# Mutating a minibinder against ribosomal protein S12

The target, 40S ribosomal protein S12 from Pentapetalae: MSGEDGGVAEISAPSPAPALGEPMDIMTALQLVLRKSLAHGGLSRGLHEGAKVIEKHAAQLCVLAEDCNQPDYIKLVKALCADHNVSLISVPSAKTLGEWAGLCKIDSEGKARKVVGCSCVVVKVQTTNI

The starting 81-residue minibinder: DDYFFYFSQLLIAMVKEKAEKKGEKVEEYDELQKEVKSFSKKQRREAANEFRRLMRTVRKKEALELLKQMKSIMKKVKENN

Co-folded model of the target and the binder:
Amino acid sequence: MSGEDGGVAEISAPSPAPALGEPMDIMTALQLVLRKSLAHGGLSRGLHEGAKVIEKHAAQLCVLAEDCNQPDYIKLVKALCADHNVSLISVPSAKTLGEWAGLCKIDSEGKARKVVGCSCVVVKVQTTNI
Amino acid sequence: DDYFFYFSQLLIAMVKEKAEKKGEKVEEYDELQKEVKSFSKKQRREAANEFRRLMRTVRKKEALELLKQMKSIMKKVKENN
Repeated sequence: MSGEDGGVAEISAPSPAPALGEPMDIMTALQLVLRKSLAHGGLSRGLHEGAKVIEKHAAQLCVLAEDCNQPDYIKLVKALCADHNVSLISVPSAKTLGEWAGLCKIDSEGKARKVVGCSCVVVKVQTTNI
Repeated sequence: DDYFFYFSQLLIAMVKEKAEKKGEKVEEYDELQKEVKSFSKKQRREAANEFRRLMRTVRKKEALELLKQMKSIMKKVKENN
């Protein structure tokens, strides 16, 4: 029954272990996918650019912000996703989406600063393995 | 490799959320996430290669359809190892 708690008196905190067997929720997974796609130059940012990527069959996933003030353009992108069979995820805030898409400065503590909101981010089909 | 892992987790979570809204059982999706997490580095690399090939050719990129194709890839990768 005793656990392996032999790590006594270490100064550094242990790395957060991923919870064994716990499922990853959709927003956490989305943030990680967006982070990886950003590193590969695989994100389209903006409603107009996203629509073009979807029309060219180059979209893997479309992410929309629910607080966008361009409802007609949002409706167009949603219709394009349906017509082109592209998965769509909604997030509640364009500011959060902009942060995840790299439209921000990161301070020395790792916090996002100067975030520019983004209403639409499209993950492009990965053509190279990185 | 890392992209395949994160995208697979996202894909499973998206389908799970749709199933929850319909009131369907969702325990199988938690098991699928665990199964992907258990892949060796070699298995993950093989799956990523197959998934990348799939993404270049498939026109249906809806979550449920992609999950079906991903399950097939996972089965093939397990059989080869």

The site includes a helical stretch of the target from I26 to K36, strand residues Q60 and I89, and loops around M24 and N85. All structures and binding outcomes here come from a model, and none is measured. Each round mutates the parent sequence, the best binder so far.

## 1. What does F7M/R56K do?

Binder F7 rests on target V33 and Q60, while R56 hydrogen-bonds to the target's T127 backbone. The variant comes out far behind in the prediction. It has no reliable pose, leaving the cause unclear.

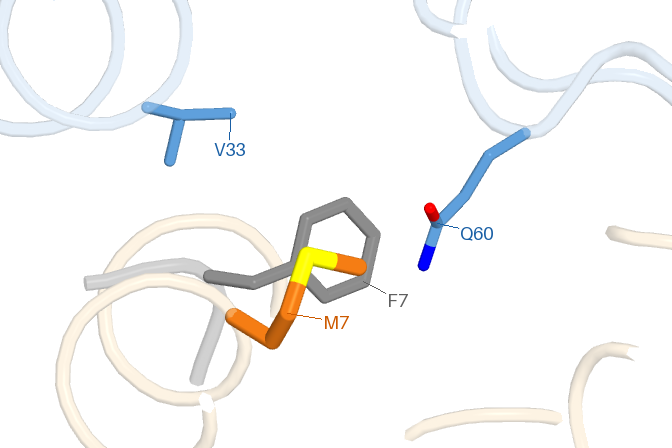
F7M, overlaid on the parent's pose near V33 and Q60, with the old side chain gray, the new orange and target residues blue. Throughout, dashed lines are the polar contacts of just the one model drawn; the description keeps to bonds found in a majority of the models.

## 2. How does Y6W/R59Y fare?

Binder Y6 covers target L32, V33 and K36, and R59 meets target H57. The pair is predicted to be very harmful. The model cannot place this binder confidently; either bulky ring might fit poorly.

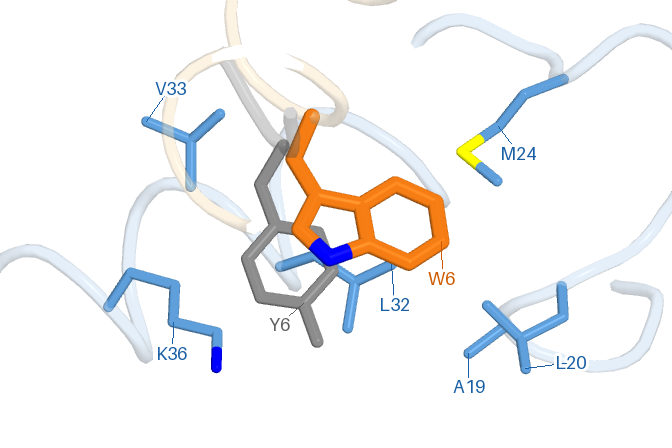
Y6W near target M24, L32, V33 and K36.

## 3. What about F4H/R56K?

Binder F4 has no stable contact, and R56 bonds to the target's T127 backbone. This variant comes out far ahead in the prediction and becomes the parent sequence. H4 only grazes target I130, and K56 grazes N85. Elsewhere, binder Y6 gains target M24 and R52 gains Q60, so the benefit may be indirect. Since round 1 shares R56K, F7M is the likelier culprit there.

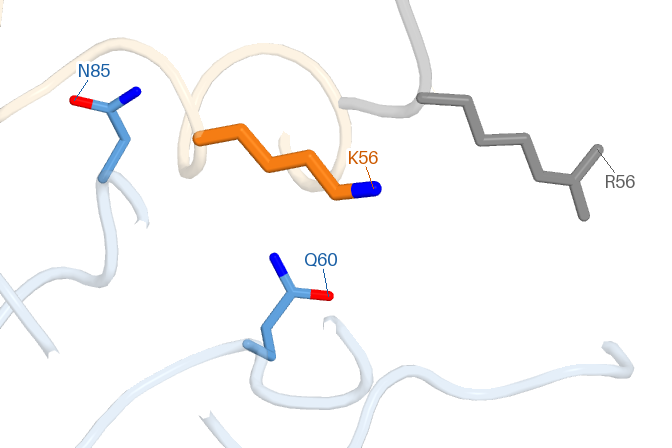
R56K near target Q60 and N85, with the old binder overlaid on the variant's pose.

## 4. What follows from Y3F/R59L?

Binder Y3 touches target K36 and I130. R59 now lies against target C81, A82 and S87, bonding to the V86 backbone. These mutations are expected to hurt. F3 keeps only K36 and L59 only S87; leucine's inability to make arginine's hydrogen bond may contribute.

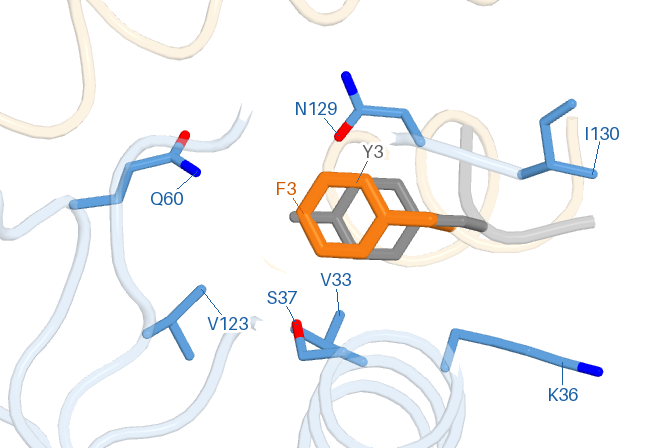
Y3F near target V33, K36, Q60 and I130.

## 5. Where does Y6Q/L10Y land?

Binder Y6 touches target M24, L32 and K36, while L10 nestles among I26, A29, L30, V33 and I89. The prediction puts the variant far behind, with no dependable pose. Tyrosine may crowd leucine's hydrophobic niche, and glutamine offers less nonpolar surface than Y6.

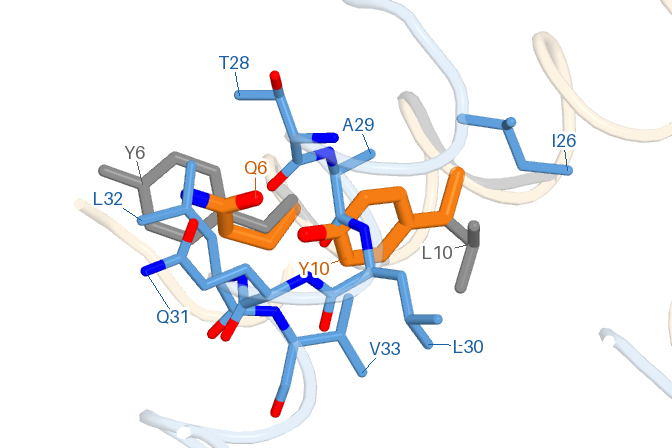
L10Y and Y6Q, overlaid on the parent's pose near target I26, A29, L32 and V33.

## 6. What does A13E/R45L change?

Binder A13 sits against target I26, and R45 brushes I130. Together the mutations are expected to hurt badly. L45 meets target T128, while E13 touches I26 and D25. A longer, acidic side chain may suit neither of those neighbours.

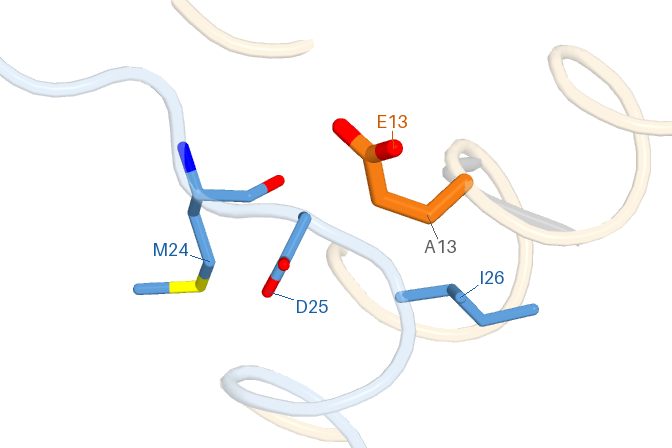
A13E near target M24, D25 and I26.

## 7. How does Y6W/F7Y compare?

Binder Y6 spans target M24, L32 and K36, and F7 contacts V33 and Q60. The variant falls far behind in the prediction. Y7 keeps its partners and adds a hydrogen bond to Q60, but W6 loses K36. Both Y6W variants fare badly, casting suspicion on tryptophan without clearing Y7.

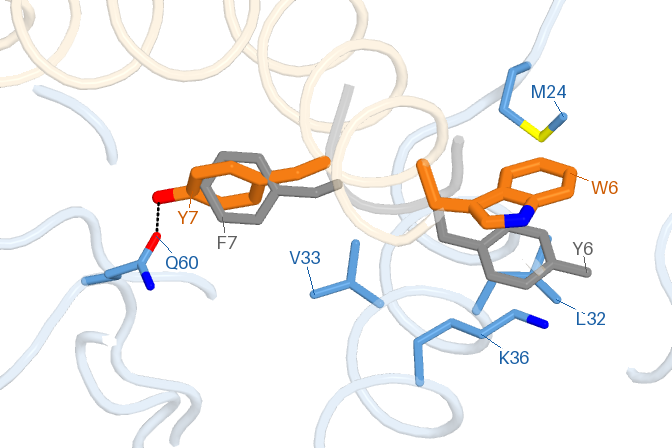
Y6W and F7Y near target M24, L32, V33, K36 and Q60.

## 8. What happens with L10I/Q33M?

Binder L10 fills the niche between the target's helix and I89, while binder Q33 hydrogen-bonds to the target's M24 backbone. The pair is predicted to be harmful. I10 no longer reaches I89, and M33 trades the bond for contact with target P23. Either loss could matter.

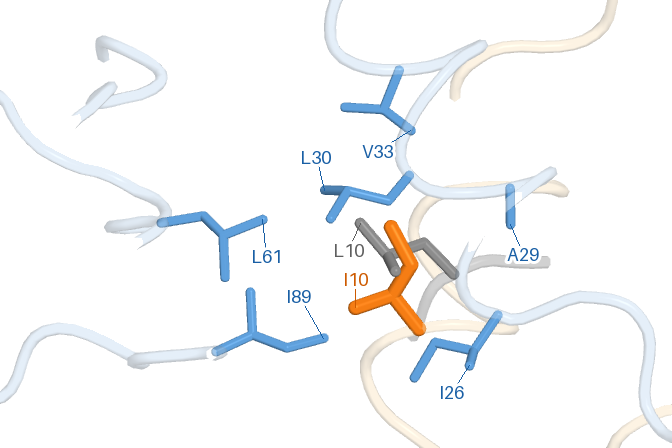
L10I near target I26, A29, L30, V33 and I89.

## 9. What does L10Y/Q33H do?

Again, binder L10 starts in its hydrophobic niche and Q33 on the target's M24 backbone. The result is far behind in the prediction, with no trustworthy pose. This echoes round 5, suggesting that tyrosine is too large or polar at position 10.

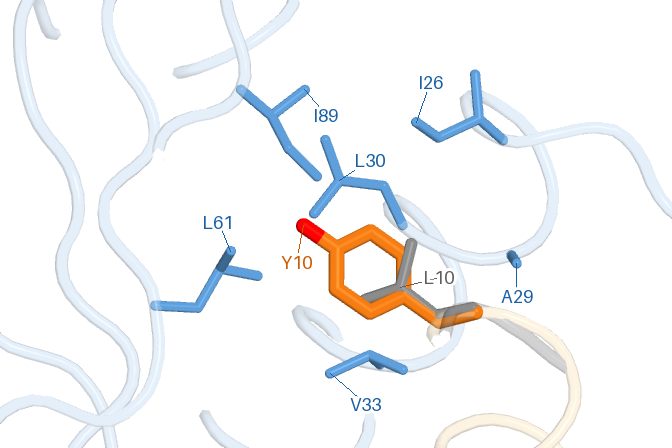
L10Y, overlaid on the parent's pose near target I26, L30, V33 and I89.

## 10. How does K34R/R52Y fare?

Binder K34 skims target G21, while R52 leans on Q60 and bonds to it through its own backbone. The pair is predicted to be helpful and joins the parent sequence. R34 still only skims G21; Y52 rests on Q60 and hydrogen-bonds to the target's A59 backbone. Binder Y3 also gains target V33, and K56 settles against N85. Neither mutation can be credited alone.

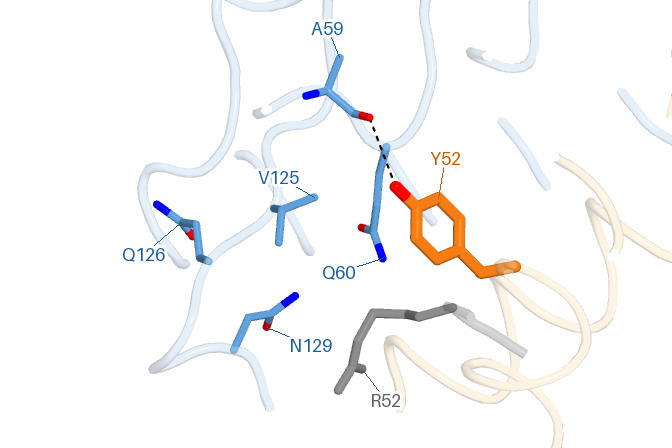
R52Y near target A59, Q60 and V125.

## 11. What about D1E/A13F?

Binder D1 has no lasting contact, and A13 touches target I26. A large penalty is expected. E1 grazes target K36 and F13 stays on I26, but binder Y6 loses K36 and F7 loses V33. The larger residue at 13 may displace the binder's first helix.

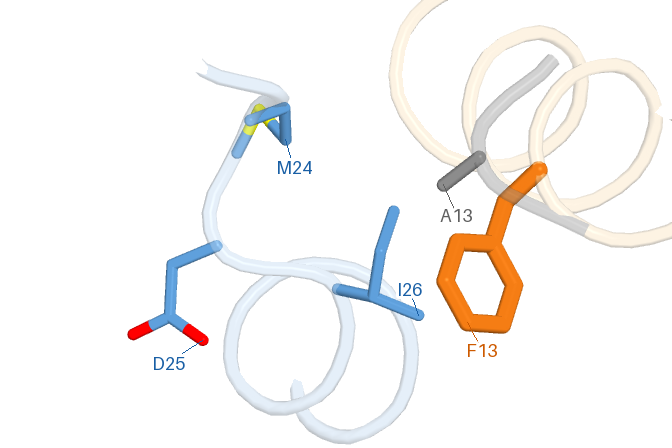
A13F near target M24, D25 and I26.

## 12. What follows from F7L/K16M?

Binder F7 presses on target V33 and Q60, whereas K16 hardly reaches P23. The variant comes out far behind in the prediction. M16 finds no stable partner and L7 only brushes V33 and Q60, suggesting that leucine cannot match the ring's reach.

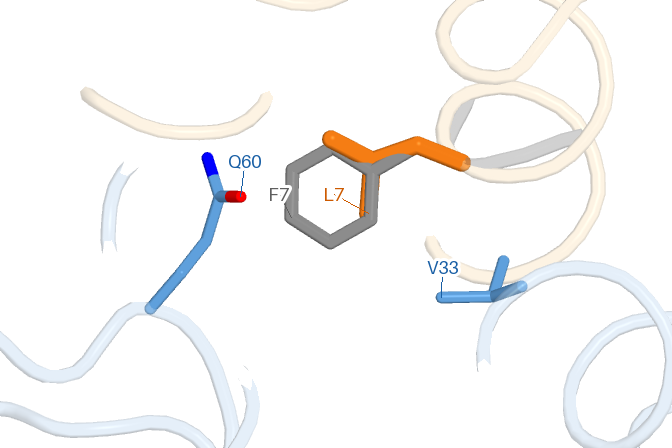
F7L near target V33 and Q60.

## 13. Where does Y6L/A13D land?

Binder Y6 lies across target M24, L32 and K36, with A13 against I26. These changes are predicted to be very harmful. No convincing pose emerges, though lost aromatic surface or an acid beside I26 could be responsible.

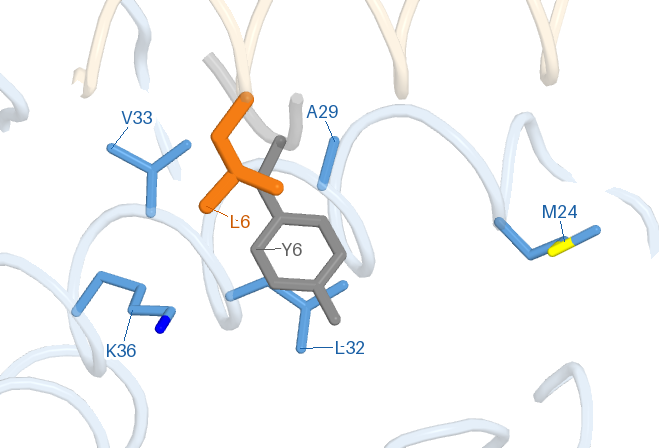
Y6L near target M24, L32, V33 and K36.

## 14. What does F7E/K16N change?

Binder F7 covers target V33 and Q60, and K16 grazes P23. The pair is expected to hurt greatly. N16 makes no stable contact, and E7 scarcely meets either of F7's partners. Glutamate is probably poor cover for a nonpolar valine.

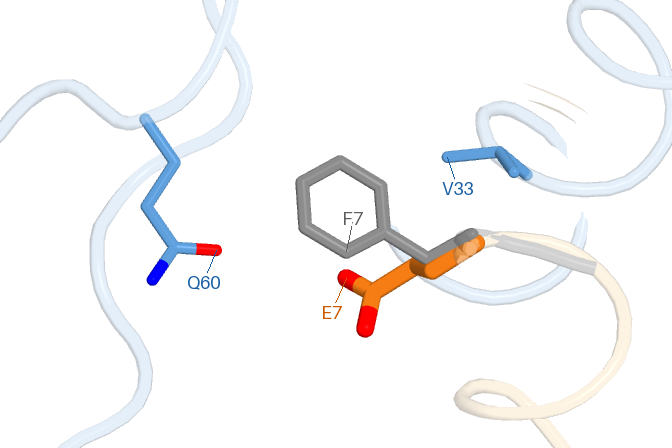
F7E near target V33 and Q60.

## 15. How does Y3K/F5L compare?

Binder Y3 contacts target V33 and K36 and hydrogen-bonds to Q60; F5 brushes M24. The prediction leaves this variant far behind. L5 loses contact, K3 only skims target K36 and H40, and binder Y6, F7 and L10 each lose a partner. Removing Y3's ring and placing a positive charge near K36 may loosen the helix's fit.

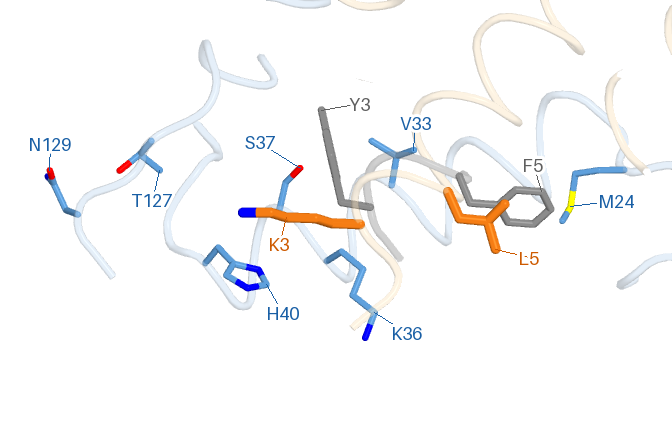
Y3K and F5L near target M24, V33, K36 and H40.

## 16. What happens with E17Q/Y52A?

Binder E17 touches target I26, while Y52 rests on Q60 and bonds to the A59 backbone. The pair is predicted to be harmless, with no clear gain, so the parent sequence stays. Q17 keeps I26, and A52 just reaches Q60. The tyrosine therefore looks dispensable, unless E17Q offsets its loss.

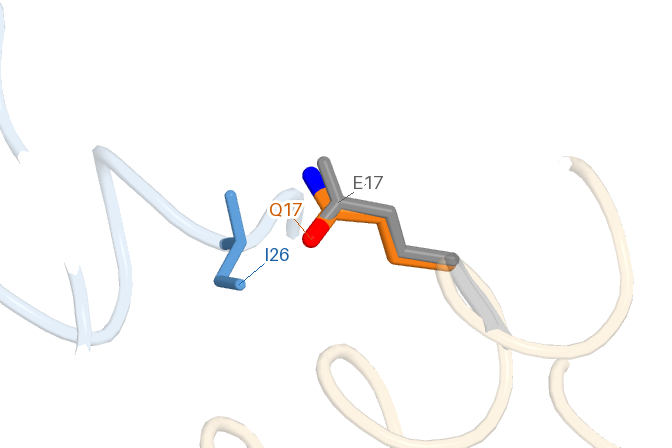
E17Q near target I26.

## 17. What does D1W/F7Q do?

Binder D1 has no regular partner, while F7 sits on target V33 and Q60. The variant trails far behind in the prediction. W1 finds no partner either, Q7 makes only glancing contact, and binder L10 loses target I26 and I89. F7 may help seat its neighbours.

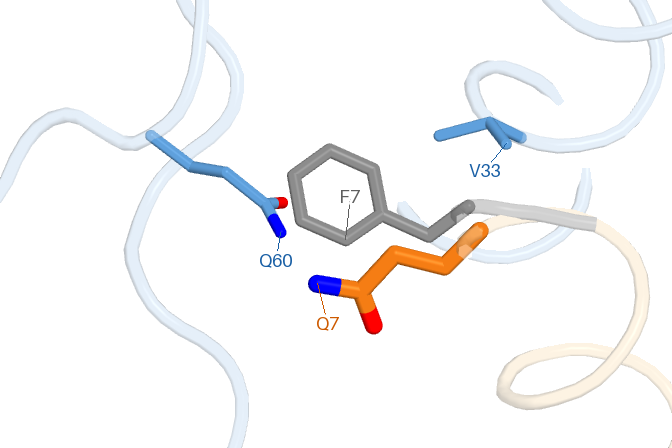
F7Q near target V33 and Q60.

## 18. How does M14G/R59F fare?

Binder M14 contacts target I26 and I89; R59 lies on C81 and A82 and bonds to the V86 backbone. The mutations are expected to hurt. G14 barely reaches I26, and F59 has no stable contact. Both losses could contribute, as could glycine's tendency to weaken helices.

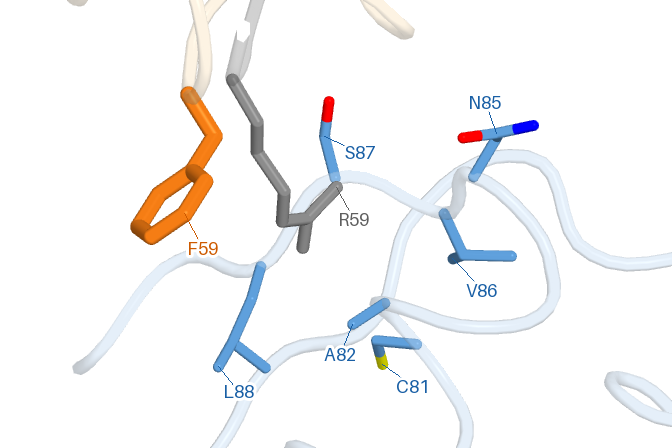
R59F near target C81, A82, V86 and S87.

## 19. What about F7L/R59V?

Binder F7 meets target V33 and Q60, and R59 meets C81, A82 and V86. This pair is predicted to be very harmful. L7 again only brushes its partners, while V59 loses contact. The resemblance to round 12 points toward F7L, although R59V may add to the cost.

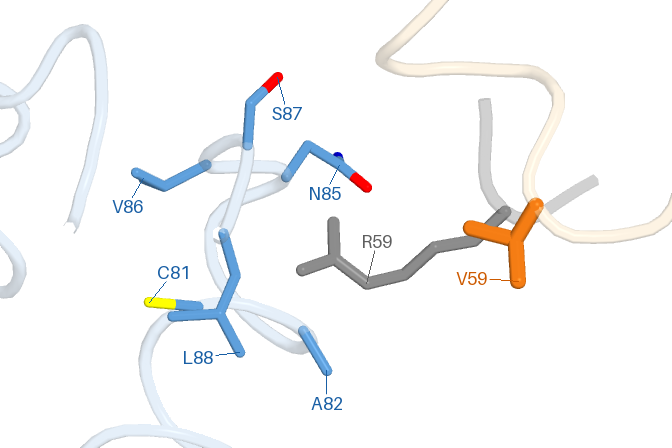
R59V near target C81, A82, V86 and S87.

## What does this target want from a binder?

The best design, from round 10, carries F4H/K34R/R52Y/R56K. It comes out far ahead of the start in the prediction, with a confidently modelled interface.

Its sequence: DDYHFYFSQLLIAMVKEKAEKKGEKVEEYDELQREVKSFSKKQRREAANEFYRLMKTVRKKEALELLKQMKSIMKKVKENN

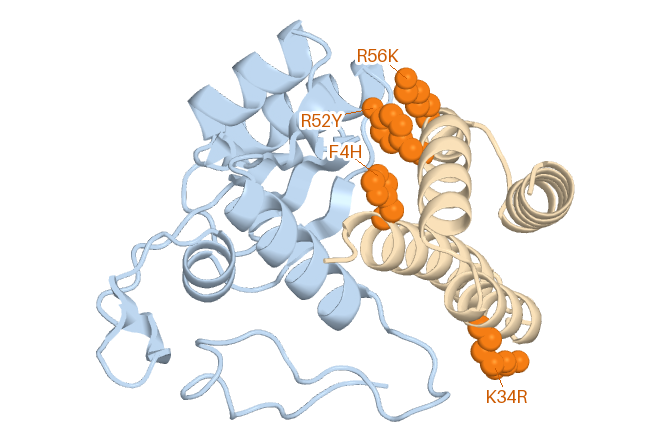
The final complex, with the target pale blue, the binder pale orange and side chains that differ from the start as orange spheres.

Every mutation comes paired, so lessons about single positions are inferences. The predictions favor a first binder helix that lays Y3, Y6 and F7 over the target surface around V33, K36 and Q60. They favor leucine at 10 for the hydrophobic niche, a small alanine at 13 against target I26, and methionine at 14 bridging I26 and I89. At the edges, they favor side chains that hydrogen-bond to the target's backbone: binder Q33 to M24, and R59 to V86. Binder positions 17 and 52 appear more forgiving.

The predictions argue against large or acidic residues at binder position 13, tyrosine at 10, lysine at 3 and nonpolar replacements for R59. They also disfavor replacing Y6 or F7, even with other aromatic residues.